Student: The target is a single-stranded DNA-binding protein from Acidisarcina polymorpha: MHSFKNNAHLEGNLGKDAEIKTVNNQQVVNFSIAVHEKWEKNGSTHQRTDWFNIEVWGPMTKFAATLKKGDPVIVEGKLIPRRYKVDEVDHFALSIRANSLRKIDYNQPAVIDEPDDAAPDAEDAPF

The starting design is a 64-residue minibinder: DEYEDVELAVAAMAEMRAQHRAAGGDPDYPFRMPNGATYSYITMLRLFRIVEAMYEDYLRERAQ

This is the structural model for those sequences.
Amino acid sequence: MHSFKNNAHLEGNLGKDAEIKTVNNQQVVNFSIAVHEKWEKNGSTHQRTDWFNIEVWGPMTKFAATLKKGDPVIVEGKLIPRRYKVDEVDHFALSIRANSLRKIDYNQPAVIDEPDDAAPDAEDAPF
Amino acid sequence: DEYEDVELAVAAMAEMRAQHRAAGGDPDYPFRMPNGATYSYITMLRLFRIVEAMYEDYLRERAQ
């Protein structure tokens, strides 16, 4: 019985529409989310966007496939290592396998704000 | 198996540490992974703590 400490809680915006695909007769949804970070250096405020790759498997894929570029989401899950072969050399990366996925609704339907402040970061993300 | 996943996670962490050292340890350097993920220095440290915790549990269980 193994119990590794492997939990992540992320809040961010999708960089592109979620993409569904089939692997071994199972559906998986992949997408990336932009998580914004702020810090100060030498009296100046700096901002940086972290891009996390999210994998969704099983029943949540139906909901995940509806997610669109810019959608704000909360993801809870665990780090999953992935092996990549680049020019015949193994490389390794970390992805997040979601065990909980929710879209955030910051405003009630009766208040309509123009959502222009989050989209530019999502548009500027390469992957 | 679970032990292989831990070893792969440690390998990913080692690659990110090597990339950081090659960049001179600059905390403003963004880390790019082969899967396209891009992490700030602070996010990298958070990921390292998770991987290190997984590895500590892995070592403890193997020593049993």

How does it sit?

Tutor: Two helices and a pair of short strands lie against the target's strands. The first helix covers target Pro81, Phe92 and Leu94, while the second runs from target Asp50 and Phe52 past Leu79 to Phe4. These structures and all the outcomes are computed predictions, with no binding measured.

Student: The first trial changes binder methionine 33 to arginine. What happens?

Tutor: Met33, in the first strand, rests against target Ala93. The model rates the variant less likely to bind than the start, which remains the working design. No reliable pose emerges; a charge may be unwelcome on this nonpolar patch.

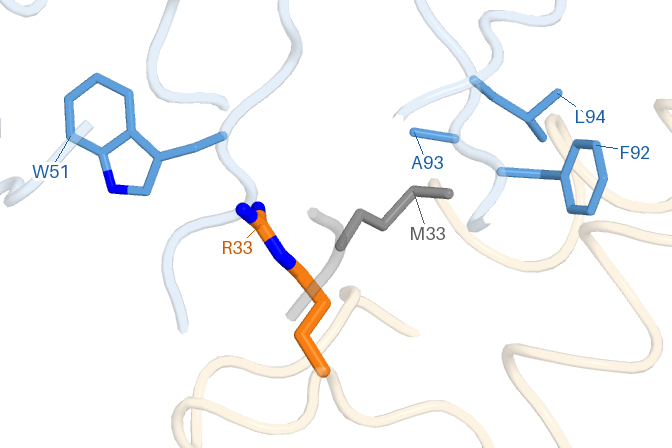
Methionine 33 to arginine, with the old side chain gray, the new one orange, and target Trp51, Phe92, Ala93 and Leu94 blue. Here and below, any dashes link polar atoms that lie close in one sampled model; the description keeps to bonds found in a majority of the models.

Student: What about arginine 46 to serine with glutamate 61 to aspartate?

Tutor: In the second helix, Arg46 forms a salt bridge with target Glu37, and Glu61 leans on target Phe4. Binding is predicted to be less likely, and the placement is uncertain. Both side chains shorten and may lose their partners, so neither can be singled out.

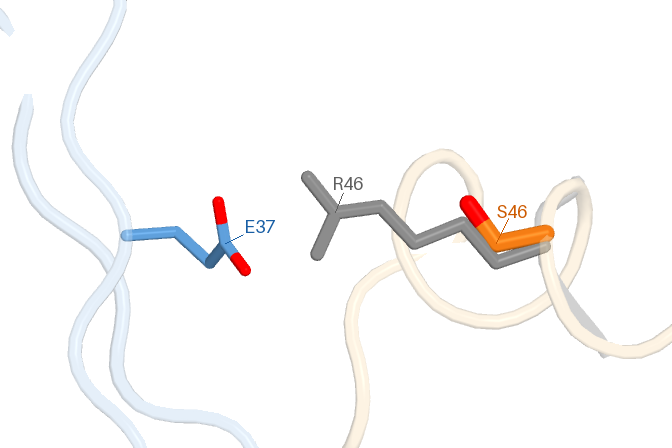
Arginine 46 to serine, beside target Glu37.

Student: And threonine 38 to glutamine?

Tutor: Thr38, in the second strand, has no steady target contact. This variant is more likely to bind, by the model, and becomes the working design. Gln38 lies against target Trp51 and Pro120, and its backbone hydrogen-bonds to that of Trp51. Binder Pro27 also gains a backbone hydrogen bond to target Arg48. The longer side chain may help the two strands pair.

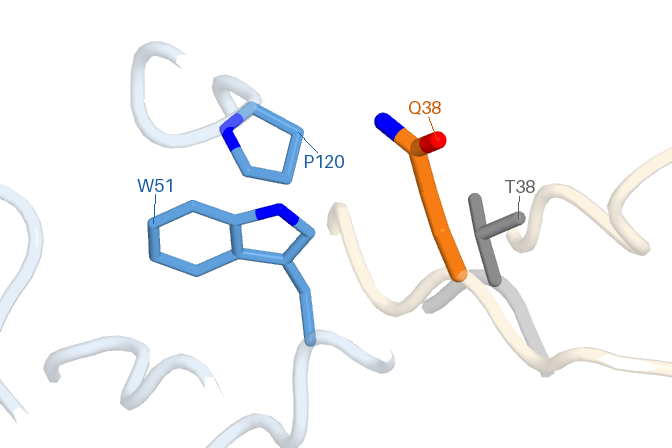
Threonine 38 to glutamine, with target Trp51 and Pro120.

Student: How does arginine 46 to histidine fare?

Tutor: Arg46 still pairs with target Glu37. With histidine, the design is predicted less likely to bind and has no dependable pose. Shorter and mostly neutral, histidine probably cannot sustain the salt bridge.

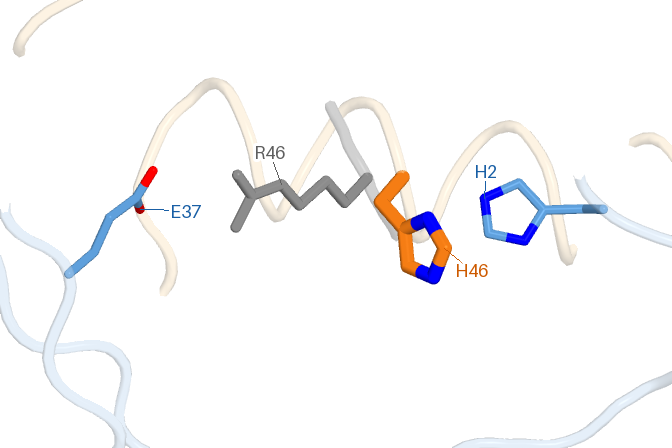
Arginine 46 to histidine, with target His2 and Glu37.

Student: What does tyrosine 39 to serine do?

Tutor: Tyr39, in the second strand, touches target Phe52 and hydrogen-bonds to the backbone of target Leu94. The model finds binding less likely and cannot place the variant with confidence. Serine keeps a hydroxyl, but presumably lacks the reach and the ring for those two jobs.

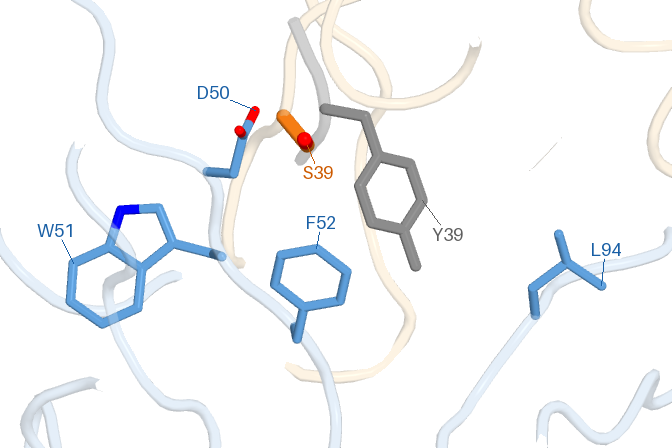
Tyrosine 39 to serine, among target Asp50, Trp51, Phe52 and Leu94.

Student: And asparagine 35 to glutamine?

Tutor: From the loop between the binder's strands, Asn35 touches target Ala93 and makes hydrogen bonds with target Asn53, Leu94 and Ser95. The variant is far less likely to bind, by the model, with no settled pose. The amide is unchanged, so the extra length may spoil a close fit.

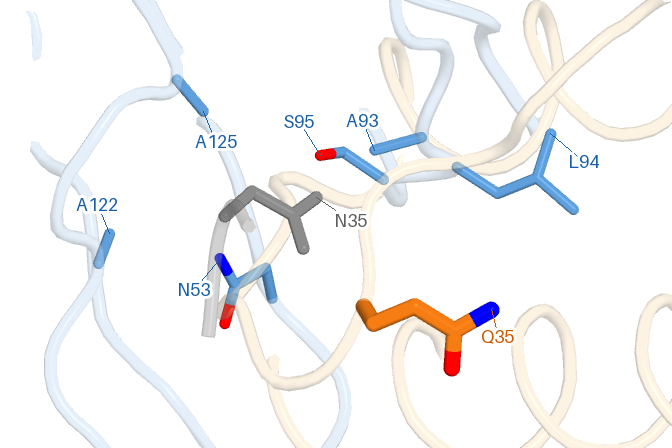
Asparagine 35 to glutamine, near target Asn53, Ala93, Leu94 and Ser95.

Student: What of aspartate 28 to isoleucine with arginine 46 to leucine?

Tutor: Both old residues form salt bridges, Asp28 from a loop to target Arg48, and Arg46 to target Glu37. Predicted binding becomes much less likely, and the pose is unresolved. Nonpolar side chains can supply neither bridge, though their separate costs are unknown.

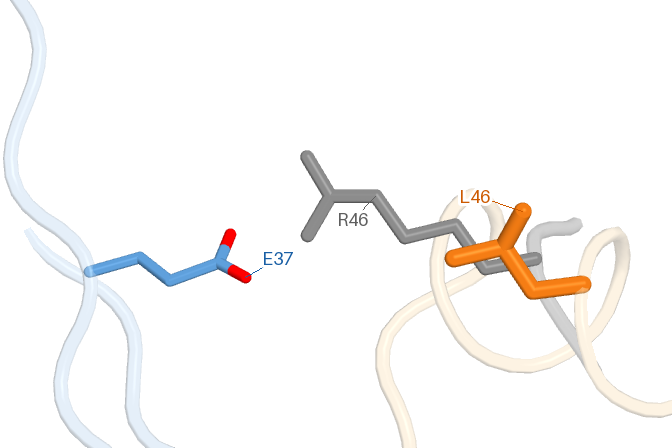
Arginine 46 to leucine, beside target Glu37.

Student: How about alanine 14 to arginine?

Tutor: Ala14, in the first helix, makes no lasting target contact. The model judges this variant far more likely to bind, and Arg14 joins Gln38 in the working design. Arg14 has no steady contact either, but binder Asp5 gains a salt bridge to target Arg83, and binder Ala9 and Met13 meet target Phe92. Some other contacts with target Pro81 and Phe92 disappear. The effect seems indirect, perhaps through how the helix sits.

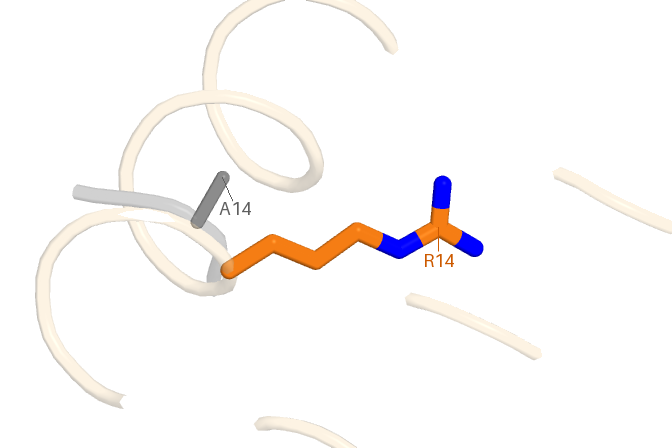
Alanine 14 to arginine, with no target residue near enough to draw.

Student: And isoleucine 42 to glutamate?

Tutor: Ile42, in the second helix, rests on target Arg48. Binding comes out far less likely in the prediction. Glu42 still touches that arginine, but the binder shifts, and its Glu4 and Asp5 lose their salt bridges to target Arg83. An apparently complementary charge may disturb the fit elsewhere.

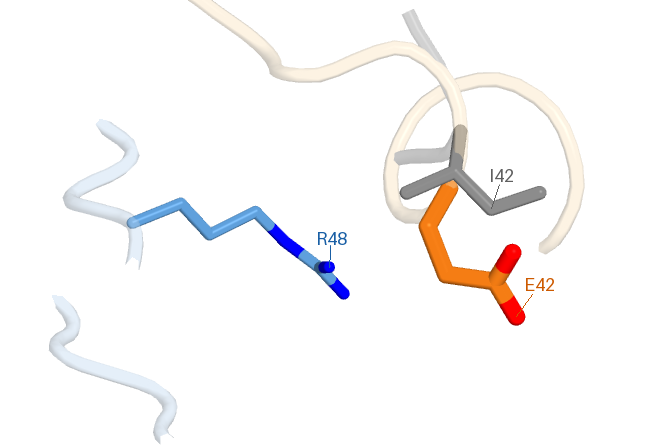
Isoleucine 42 to glutamate, beside target Arg48.

Student: What happens with proline 30 to isoleucine?

Tutor: Pro30, in the first strand, has no regular partner on the target. The model makes this variant much less likely to bind and gives it no reliable placement. Contacts do not explain that; proline restricts the backbone, so local shape may be involved.

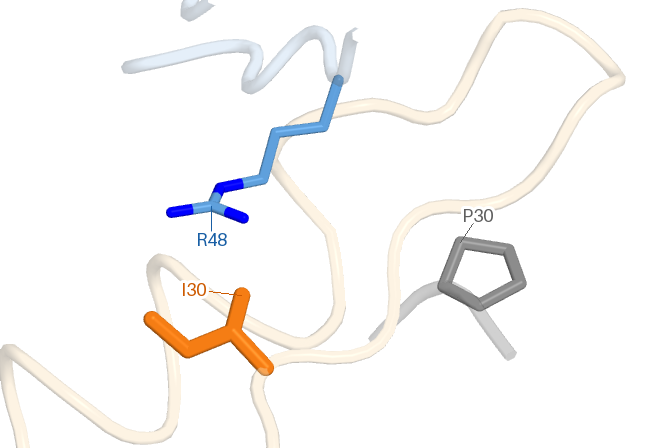
Proline 30 to isoleucine, with target Arg48.

Student: And arginine 46 to glutamate?

Tutor: Arg46 bridges to target Glu37 but also sits near the like charge of target Arg48. Reversing its charge leaves the design far less likely to bind, by the model. Glu46 does bridge to Arg48, while binder Met33 loses target Leu94 and binder Val51 loses target Pro81. Together with the earlier replacements here, this suggests Glu37 is the more useful partner.

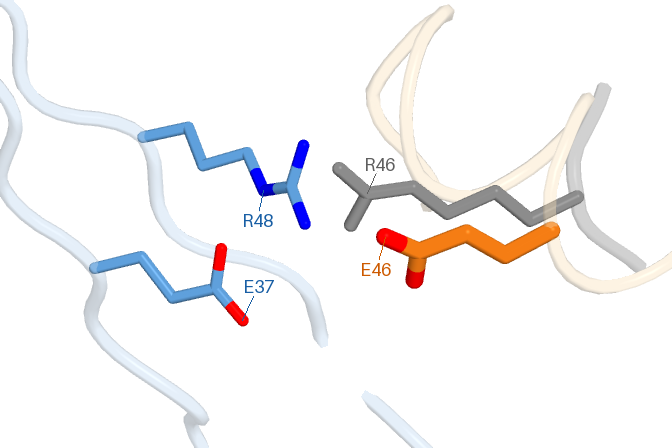
Arginine 46 to glutamate, with target Glu37 and Arg48.

Student: What about arginine 49 to glutamate?

Tutor: Arg49, in the second helix, holds no steady contact with the target. The computed chance of binding falls sharply. Glu49 makes none either, while binder Gln38 loses target Pro120 and binder Val51 loses target Pro81. Direct contacts offer no explanation, though the helix's charge balance may matter.

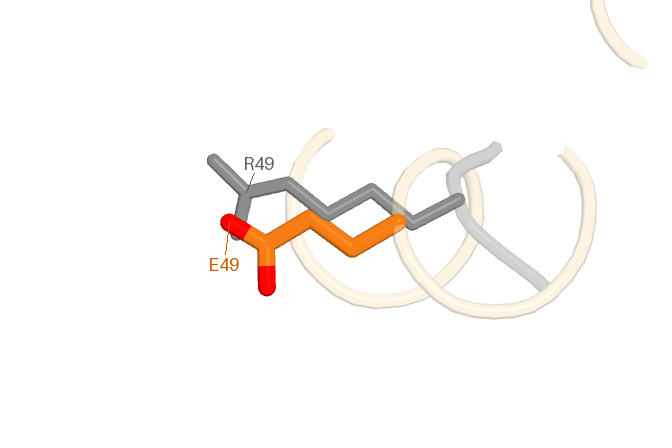
Arginine 49 to glutamate, with no target residue close enough to show.

Student: How does asparagine 35 to aspartate do with isoleucine 42 to glutamate?

Tutor: Asn35 has its hydrogen bonds to target Asn53, Leu94 and Ser95, and Ile42 touches target Arg48. The pair is predicted far less likely to bind. The pose moves, Asp35 only grazes target Asn53, Tyr84 and Ala93, and Glu42 has no steady contact. Glu42 is costly alone, so this says little about Asp35.

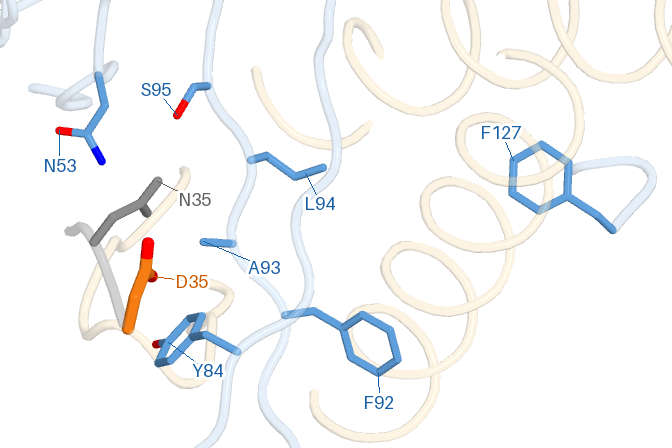
Asparagine 35 to aspartate, near target Asn53, Tyr84 and Ala93.

Student: And aspartate 5 to glutamate?

Tutor: Asp5, in the first helix, lies against target Arg82 and bridges to target Arg83. By the model, binding is much less likely. Glu5 instead bridges to target Lys78 and touches target Pro81, and in the shifted pose binder Ala9 and Met13 leave target Phe92. The longer acid may draw the helix toward a different partner.

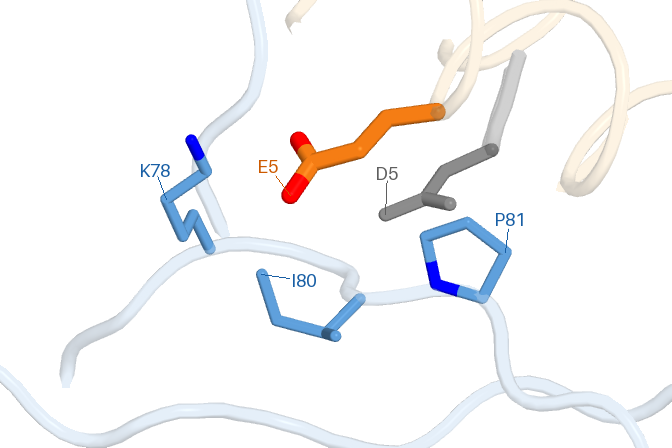
Aspartate 5 to glutamate, with target Lys78, Ile80 and Pro81.

Student: What of isoleucine 42 to glutamate with arginine 49 to glutamate?

Tutor: Ile42 contacts target Arg48, while Arg49 has no steady partner. Together, as separately, the replacements make predicted binding far less likely. Glu42 now forms a salt bridge with target Arg48, but binder Asp5 loses its bridge to target Arg83, and binder Met33 leaves target Leu94. The new pairing apparently cannot repay such losses.

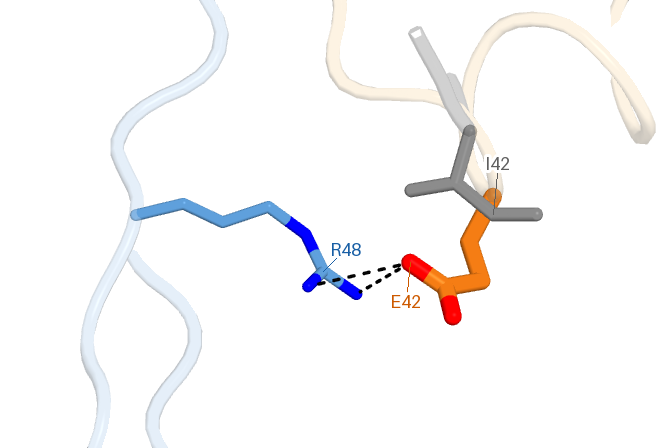
Isoleucine 42 to glutamate, with target Arg48.

Student: How about glycine 36 to alanine?

Tutor: Gly36, in the second strand, only brushes the target, including Ser32, Trp51 and Pro120. The model rates the variant far less likely to bind, with no trustworthy pose. There may be no room for a methyl group, or the backbone may need a shape that glycine adopts most easily.

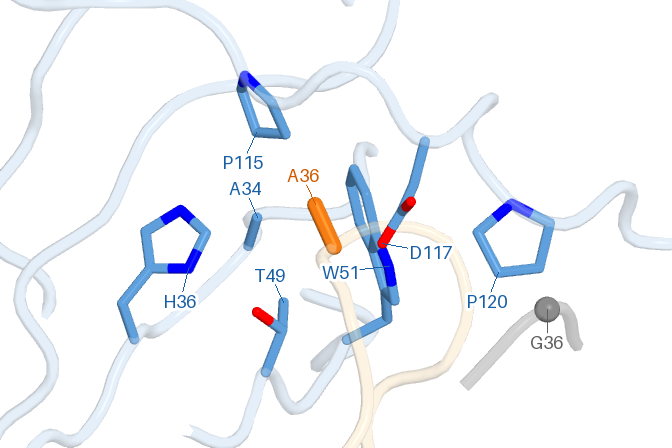
Glycine 36 to alanine, near target Ala34, His36, Trp51 and Pro120.

Student: And proline 30 to isoleucine with asparagine 35 to aspartate?

Tutor: Pro30 lacks a steady contact, while Asn35 bonds to target Asn53, Leu94 and Ser95. This combination is more likely to bind, by the model, and both replacements enter the working design. Ile30 has no steady contact; Asp35 hydrogen-bonds to target Asn53 and, through its backbone, to target Tyr84. Binder Val6, Thr43 and Met54 gain contacts with target Pro81, Phe52 and Asn6 respectively, while binder Met33 and Pro34 leave target Ala93. Since Ile30 alone fares poorly, the two may reshape the loop together, but Asp35 has no trial by itself to settle the credit.

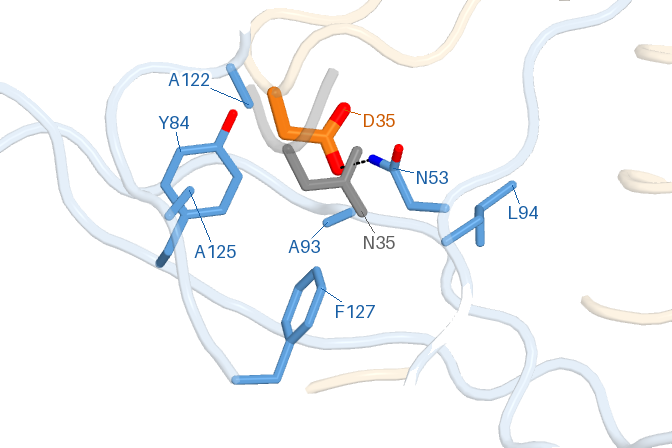
Asparagine 35 to aspartate, with target Asn53, Tyr84, Ala93 and Leu94.

Student: What about valine 10 to alanine with isoleucine 42 to glutamate?

Tutor: Val10, in the first helix, has no steady contact, and Ile42 now just skims target Arg48. The variant is predicted much less likely to bind. In a shifted pose, Ala10 meets target Phe127 and Glu42 approaches the like charge of target Glu37. Repulsion could contribute here, though it cannot account for every setback with Glu42, and the share of Ala10 is unknown.

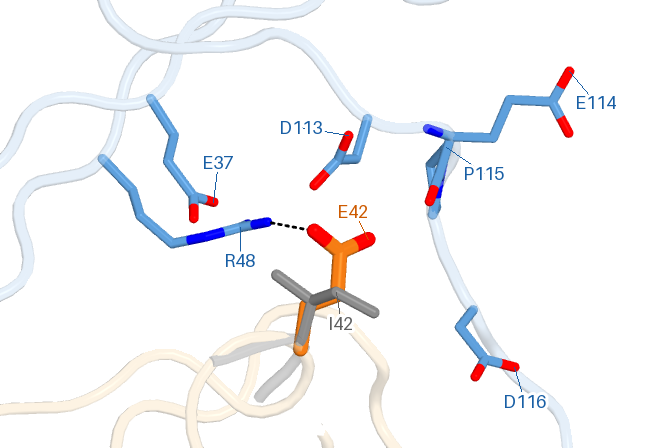
Isoleucine 42 to glutamate, near target Glu37 and Arg48.

Student: Which design comes out best overall?

Tutor: The one carrying Arg14, Ile30, Asp35 and Gln38: DEYEDVELAVAAMREMRAQHRAAGGDPDYIFRMPDGAQYSYITMLRLFRIVEAMYEDYLRERAQ

By the model, it is far more likely to bind than the start, and its interface is confidently predicted.

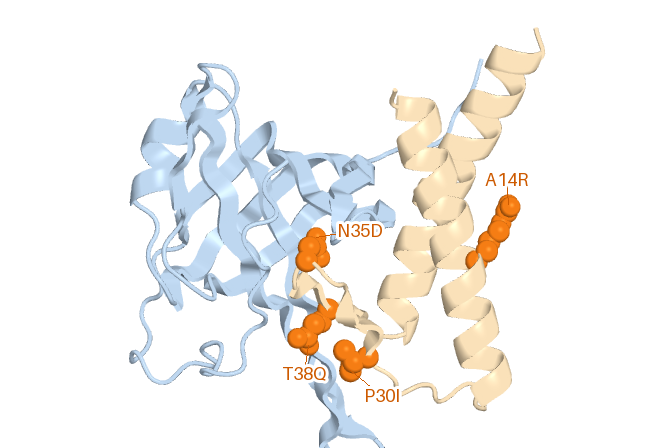
The whole final complex, target pale blue and binder pale orange, with side chains that differ from the start as orange spheres.

Student: So what does this target want from a binder?

Tutor: The predictions favor nonpolar cover for its strands: binder Leu8, Ala9, Ala12, Met13, Met16 and Met33 around target Phe92, and binder Leu47, Ile50, Val51 and Met54 across target Phe52, Leu79 and Pro81. Most of that comes from the modelled structure, since only Met33 among them is replaced in a trial.

Around this core they favor polar groups of suitable length. Binder Glu4 and the short Asp5 pair with target Arg83, binder Gln38 lies along target Trp51, and binder Tyr39 offers a ring to target Phe52 and a hydrogen bond to target Leu94. Binder position 35 suits a short polar side chain facing target Asn53, either asparagine or, alongside Ile30, aspartate. Arg14, Gly36 and Arg49 are favored in the binder despite little direct contact, as is Arg46, although its bridge to target Glu37 is not among the final contacts.

The predictions disfavor a charge like arginine's at binder position 33, longer side chains at 5 and 35, and glutamate at 42, 46 or 49, even where a new salt bridge forms.